# Editing a minibinder against a Tessaracoccus DUF6966 protein

The target was a DUF6966 domain-containing protein from Tessaracoccus.

Target sequence: MTNDQDVQARTASFLAHAREVEAILQEAGEVKWLQWISRAIADVEASRVAGFELVLAGFRGGMGSFNDFVIHPLNGHTVTRDAVEQVNDRLRREASAAVADARFVTRALGR

Starting binder: MKRRAVVELDAPFGKSFEEIRKIVLEELRKRLPDYDFSGLEEDNFDPRYILLPGGVHYRVTVELN

This is the structural model for those sequences.
Amino acid sequence: MTNDQDVQARTASFLAHAREVEAILQEAGEVKWLQWISRAIADVEASRVAGFELVLAGFRGGMGSFNDFVIHPLNGHTVTRDAVEQVNDRLRREASAAVADARFVTRALGR
Amino acid sequence: MKRRAVVELDAPFGKSFEEIRKIVLEELRKRLPDYDFSGLEEDNFDPRYILLPGGVHYRVTVELN
Repeated sequence: MTNDQDVQARTASFLAHAREVEAILQEAGEVKWLQWISRAIADVEASRVAGFELVLAGFRGGMGSFNDFVIHPLNGHTVTRDAVEQVNDRLRREASAAVADARFVTRALGR
Repeated sequence: MKRRAVVELDAPFGKSFEEIRKIVLEELRKRLPDYDFSGLEEDNFDPRYILLPGGVHYRVTVELN
């Protein structure tokens, strides 16, 4: 059974993971996905359901979604080739955790 | 320039947002009986929320065409 304390804890967890994603993307010099995660963080901080939905939408479907995104020097990112695997593994771990939190909260909000 | 309307309601946790939109539209039809709501889509509704011990207080901003 969902209670407000669980939703509050998952919202805090979402923000912590989303801020890690934001930091990774900013360090890499990524513009598009940085704008996306920064917008989602701002919306969630304003108690807007849209913030969680924006993150979930980035993972839904097709070519060009966040699922296809890779931090890589060939994509113009500030990352050494030796660090590519580690940076992307960390990015995926943090993003997946944020998605899990967003799914929990949106289910509590009748998504 | 688009019009905006605001509707507030309390709902239990897990009440579908499809149902919440229906309640919001029913209220708006009373306030604006001559307005044509048929063109509104999910993106026209911008819910904000405050958590309650057993549910949610929604403040739904609706962007009208």

Every structure and every effect on binding described here was computed by a predictive model, not measured.

## Candidate 1

S16D gave a far poorer predicted binder than the starting design, which remained the current lead. The binder's loop residue S16 had only grazed target G110, yet the variant could not be placed confidently. The contacts did not explain so large a loss, though a negative charge may have suited this loop badly.

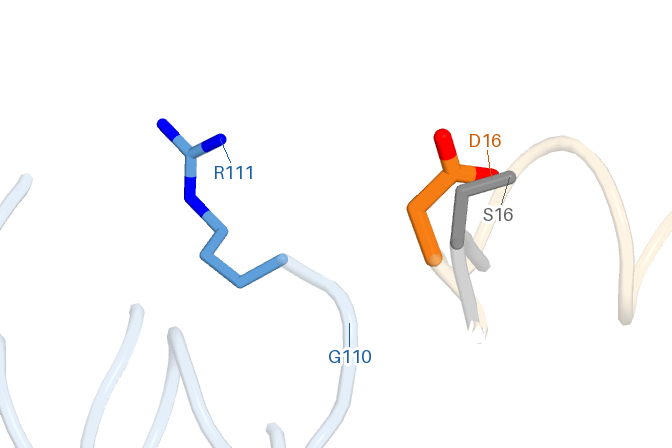
S16D overlaid on the lead's pose near target G110 and R111, with the old side chain gray, the new one orange and target residues blue. These views use one predicted model apiece and draw its polar contacts as dashes; the discussion ignores those that don't recur across predictions.

## Candidate 2

P53H also made a much poorer predicted binder and was dropped. In a binder loop, P53 had brushed target N3 and D4; with histidine, no reliable complex emerged. Proline restricts the backbone, so its value may have lain in shaping the loop.

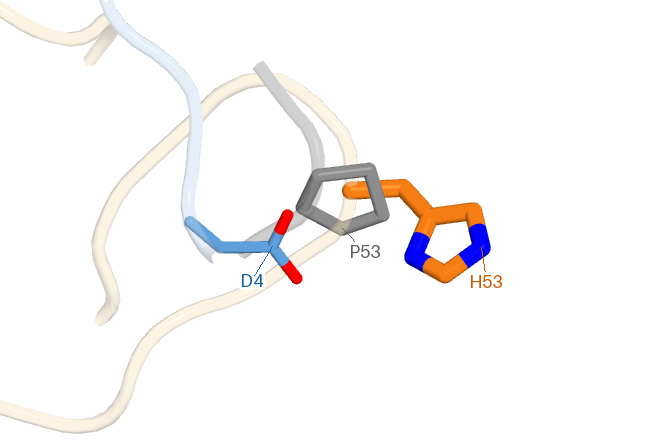
P53H beside target D4.

## Candidate 3

With F13Y/G14S/Y58D, the design was a far poorer predicted binder than the lead, and its pose was uncertain. Binder F13 had rested against target T2, N3, D4, V7 and A108. The backbone of binder G14 had hydrogen-bonded to that of target A108, and binder Y58 to the backbone of target L109. Aspartate was probably too short to replace that tyrosine, but the three effects could not be separated.

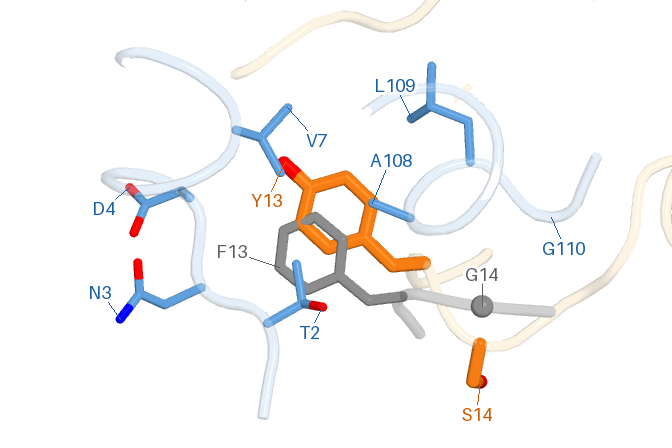
F13Y and G14S overlaid on the lead's pose, with target residues including D4, V7 and A108.

## Candidate 4

F13L/R48E/L51M yielded a much poorer predicted binder, with no dependable placement. Two edits reshaped hydrophobic side chains at the target's first helix, where binder F13 and L51 had both met V7. Binder R48 had lain against target S47 and R48, so glutamate might have turned a repulsion between arginines into an attraction. Any such benefit failed to rescue the combination.

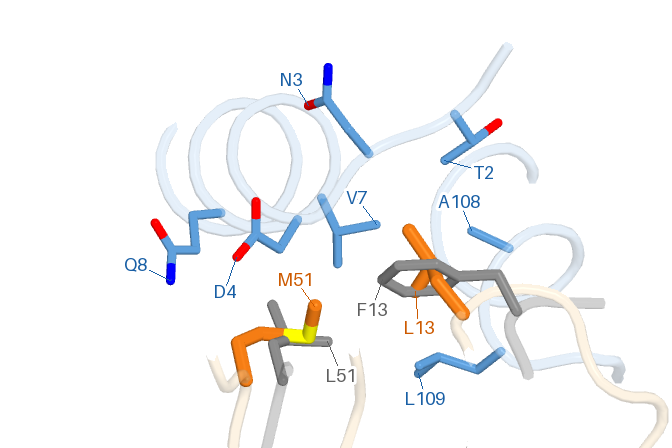
F13L and L51M with target residues including D4, V7 and Q8.

## Candidate 5

The D46R/Y49K/Y58F variant was a far poorer predicted binder, and its complex was unresolved. Binder D46 had formed a salt bridge with target R48, which arginine would repel. Lysine put a charge where binder Y49 had covered target S47, V49 and L109, a largely nonpolar patch. Phenylalanine at binder position 58 lacked the hydroxyl to bond with target L109's backbone. Any of these could have contributed.

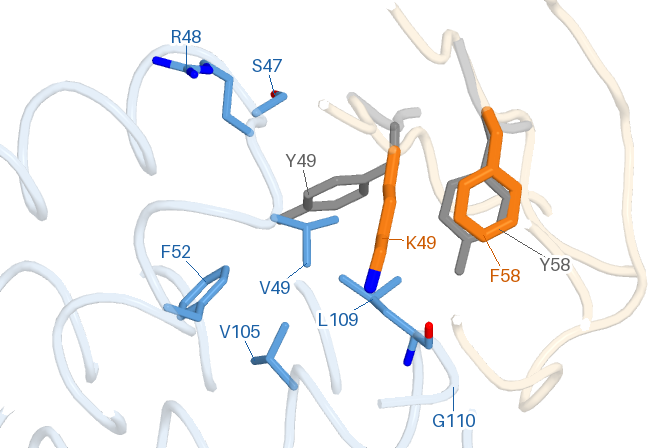
Y49K and Y58F overlaid on the lead's pose, with target residues including S47, V49 and L109.

## Candidate 6

D46V/Y49F/L51M likewise produced a far poorer predicted binder without a trustworthy pose. Valine could not keep binder D46's salt bridge to target R48. The other edits were milder: binder position 49 kept its ring, while a flexible methionine replaced the leucine that had touched target V7 and Q8. The missing charge was a plausible cause, but it was not tested alone.

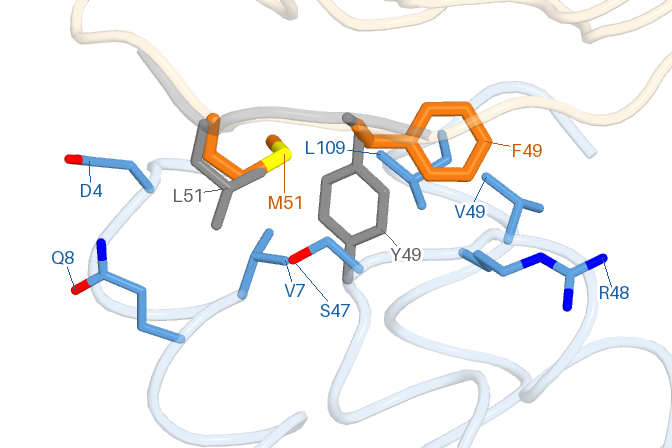
Y49F and L51M overlaid on the lead's pose, with target residues including V7, Q8, V49 and L109.

## Candidate 7

A much poorer predicted binder resulted from P47F/Y49M. Both positions lay in the binder's second strand, where P47 and Y49 had made backbone hydrogen bonds to target V49 and S47, respectively. No convincing arrangement survived the edits. Adding a bulky ring at one site while removing one at the other may have spoiled the packing around those bonds.

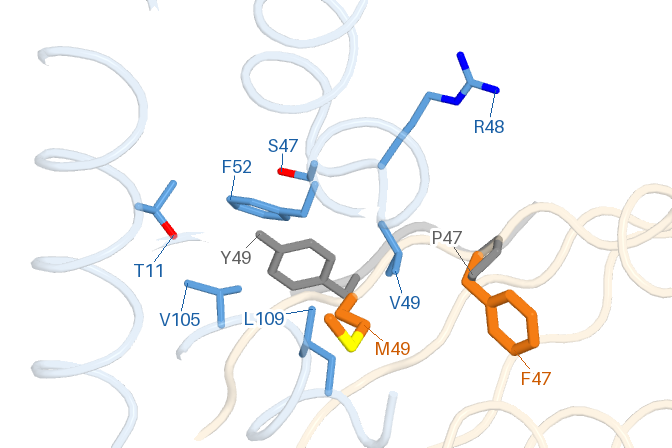
P47F and Y49M overlaid on the lead's pose, with target residues including S47, V49 and F52.

## Candidate 8

F17R/R48H/L52E left the design a far poorer predicted binder, with its position on the target in doubt. Binder F17, in the helix, had shared a backbone hydrogen bond with target G110, so arginine there would sit near target R111. Glutamate at binder position 52 would be near another like charge, target D4. These possible repulsions came with a shorter side chain at binder position 48, which had leaned on target S47 and R48.

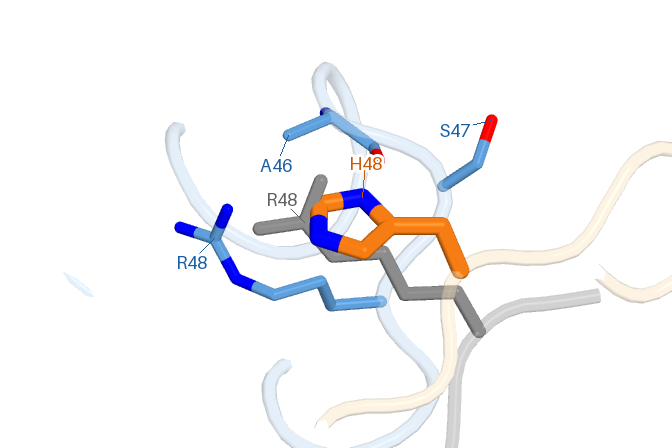
R48H beside target A46, S47 and R48.

## Candidate 9

Combining D46N/P53L gave a much poorer predicted binder that could not be positioned reliably. Asparagine kept roughly the shape of binder D46 but lacked the charge for its salt bridge with target R48. Leucine removed the binder's loop proline near target N3 and D4. Since P53H alone had been damaging, the proline's loss might have sufficed.

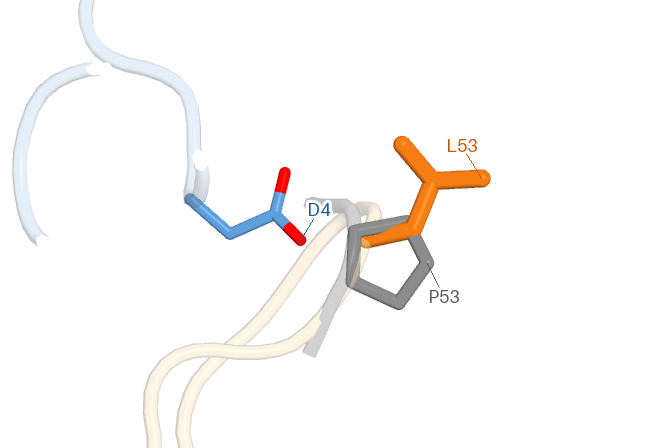
P53L overlaid on the lead's pose beside target D4.

## Candidate 10

F13M/Y49F/L52K was a better predicted binder and became the current lead. Binder M13 kept contact with target D4, V7 and A108 but gave up T2 and N3. Binder F49 retained the backbone bond to target S47 and the packing against S47, V49 and L109, and additionally reached target F52. Binder K52, like the leucine before it, only skimmed target D4. Binder R48 also gained a hydrogen bond to target A46's backbone.

Shedding the tyrosine hydroxyl may have suited the nonpolar patch. However, Y49F had also been part of candidate 6, and no single edit could be credited.

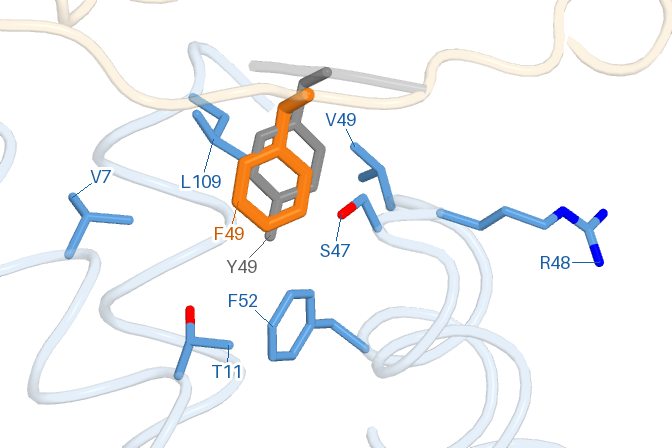
Y49F with target residues including S47, V49, F52 and L109.

## Candidate 11

Applied to the new lead, F17V/F49M made a far poorer predicted binder with no settled pose. Binder F17 had bonded to target G110 through its backbone and rested on target R111, while binder F49 had covered target V49, F52 and L109. Both replacements were hydrophobic, which suggested that the size or flat shape of at least one ring mattered.

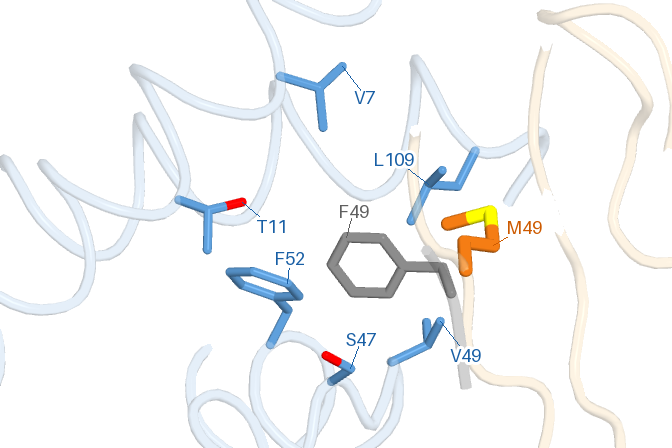
F49M overlaid on the lead's pose, with target residues including V49, F52 and L109.

## Candidate 12

F49Q/V56I was discarded as a much poorer predicted binder whose placement was uncertain. Glutamine brought a polar amide to the patch that binder F49 had occupied. Binder V56, in the third strand, had touched target L109, and isoleucine added a little bulk there. The loss of the ring seemed the likelier cause, though neither edit was isolated.

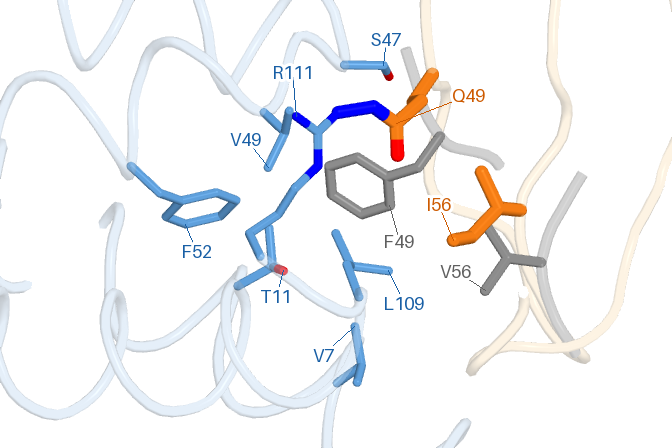
F49Q and V56I with target residues including V49, F52 and L109.

## Candidate 13

F49M/L51M/V56S gave a far poorer predicted binder than the lead, again without a credible complex. Binder F49 and V56 had both pressed against target L109, and binder L51 against target V7 and Q8. Two flexible methionines and a small polar serine probably matched this surface less well than the ring and branched side chains had.

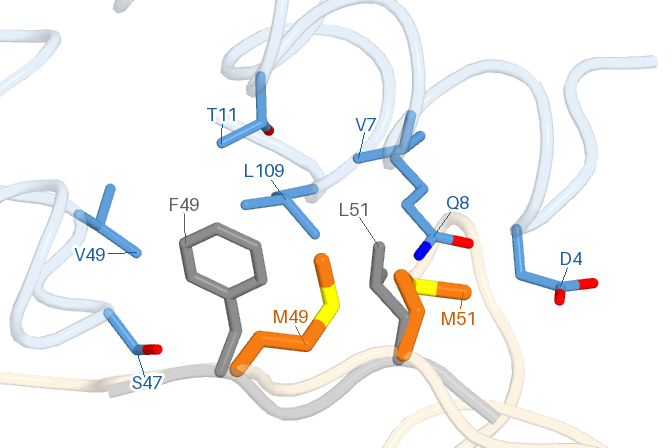
F49M and L51M overlaid on the lead's pose, with target residues including V7, Q8, V49 and L109.

## Candidate 14

With F49Y/L51F/G54L came a much poorer predicted binder and no secure pose. Tyrosine at binder position 49 had been tolerated in the starting design, so suspicion fell more on the other edits. Phenylalanine may have crowded target V7 and Q8. Leucine may have strained the binder loop in which G54's backbone had hydrogen-bonded to target D4.

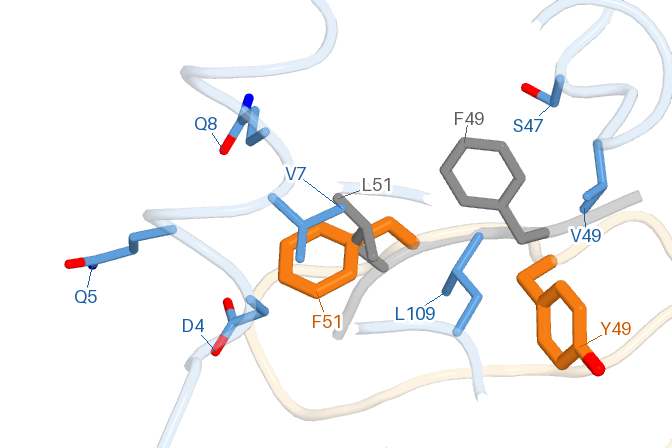
F49Y and L51F overlaid on the lead's pose, with target residues including V7, Q8 and L109.

## Candidate 15

S16P/N44S produced a better predicted binder and took over as the current lead. Both edits were in binder loops. P16 only grazed target G110, as serine had, and position 44 made no lasting contact before or after. Elsewhere, binder M13 picked up target T2. Proline may have steadied the loop leading into the binder's helix, but the contacts explained little and the edits were not tested separately.

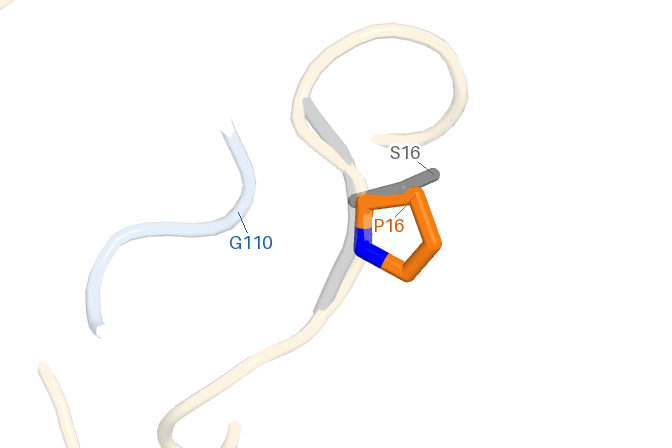
S16P beside target G110.

## Candidate 16

P47L alone made a better predicted binder and was carried forward. Like the proline, binder L47 lay against target V49 and shared a backbone hydrogen bond with it. The differences appeared elsewhere: binder M13 now touched target L109, binder G14 formed a backbone bond to that residue, and binder F17 reached target V49. Binder R21 was also no longer close to the like-charged target R111.

In exchange, binder M13 lost target T2 and binder G54 lost its bond to target D4. Leucine seemed to let the binder settle more closely around target V49 and L109.

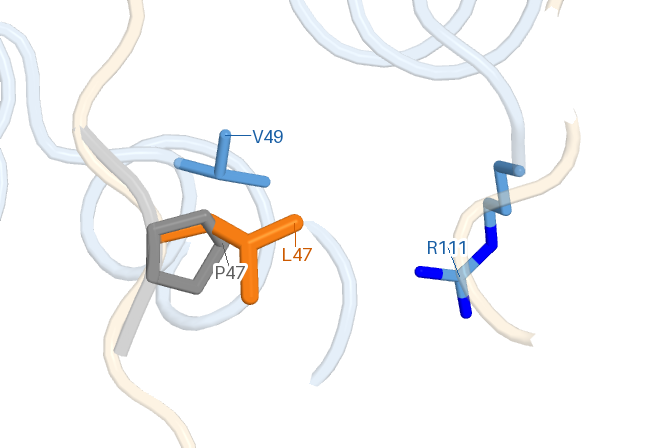
P47L with target V49 and R111.

## Candidate 17

L28A/L51P/G54D was a far poorer predicted binder than this lead and could not be placed with confidence. Binder L51 had contacted target V7 and Q8, and proline could have both reduced that packing and distorted the strand. Aspartate at binder position 54 put a negative charge near target D4. Binder L28, in the helix, had made no consistent target contact, so any effect there was probably indirect.

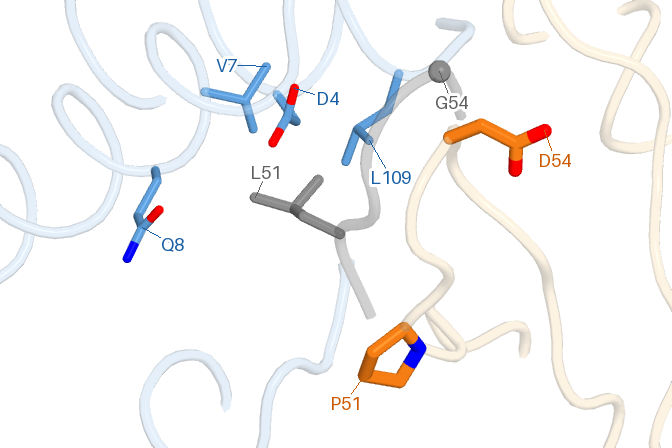
L51P and G54D overlaid on the lead's pose, with target D4, V7, Q8 and L109.

## Candidate 18

L28A/Y58W also gave a much poorer predicted binder, this time in a shifted pose. Binder position 28 still had no stable target contact. Binder W58 lay against target V49 and L109, but tyrosine's hydrogen bond to the L109 backbone was gone. So were the contacts that binder M13, G14 and F17 had gained with P47L. The larger ring may have displaced its neighbours, although alanine could also have loosened the binder's fold.

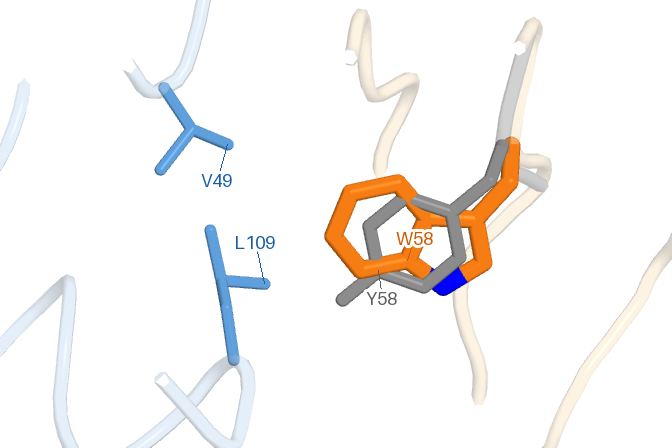
Y58W with target V49 and L109.

## Candidate 19

K15F/F49N yielded a far poorer predicted binder with an undetermined pose, leaving the lead unchanged. Binder K15, in a loop, had only lightly touched target L109 and G110. Binder F49 had been far more engaged, and a short, polar asparagine was unlikely to cover target V49, F52 and L109. That fitted earlier results at this position, though K15F may have contributed.

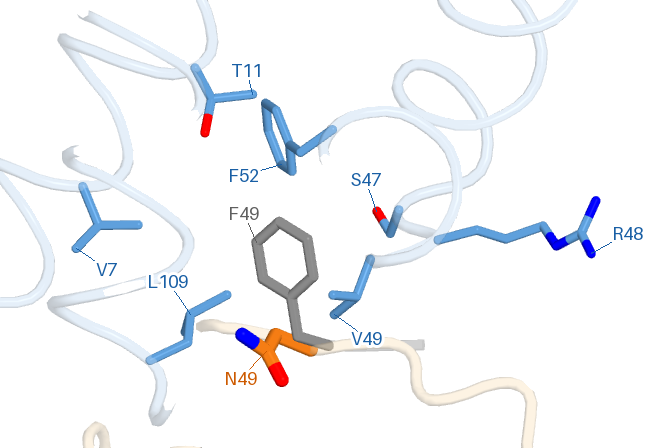
F49N overlaid on the lead's pose, with target residues including V49, F52 and L109.

## The final design

The best design was candidate 16, carrying F13M/S16P/N44S/P47L/Y49F/L52K. It was a far better predicted binder than the start, with a confidently modelled interface.

Final binder: MKRRAVVELDAPMGKPFEEIRKIVLEELRKRLPDYDFSGLEEDSFDLRFILKPGGVHYRVTVELN

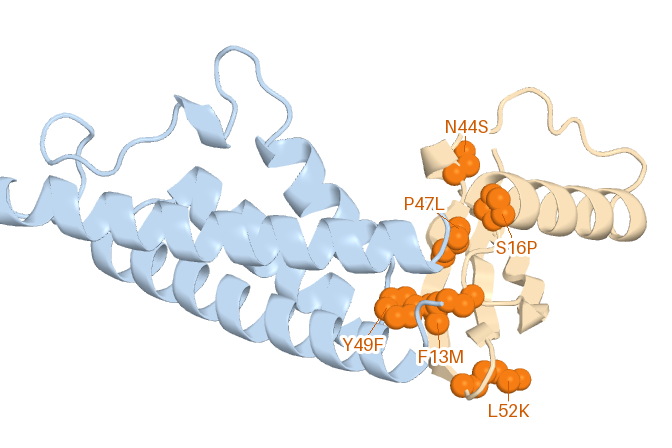
The final complex, with the target pale blue, the binder pale orange and side chains that differ from the start as orange spheres.

## What this target wants from a binder

The predictions favored backbone hydrogen bonds at two sites: from binder L47 and F49 to target V49 and S47, and from binder G14 and F17 to target A108, L109 and G110.

Around these bonds they favored closely fitted hydrophobic side chains. Binder position 49 did best with an aromatic ring over target V49, F52 and L109. Leucine at binder position 47 was the only improvement traced to a single edit. Binder M13 and L51 covered the target's first helix around V7, while binder F17 and V56 added packing on target L109. The favored polar contacts were binder D46's salt bridge with target R48 and binder Y58's bond to the backbone of target L109.

The predictions argued most directly against aspartate at binder position 16 and histidine in place of binder P53, despite the light contacts at both sites. They also disfavored every variant with a nonaromatic residue at binder position 49 or a replacement for binder F17, D46, R48, L51, G54, V56 or Y58. Those edits always came in combinations, so each is a caution and not a firm rule.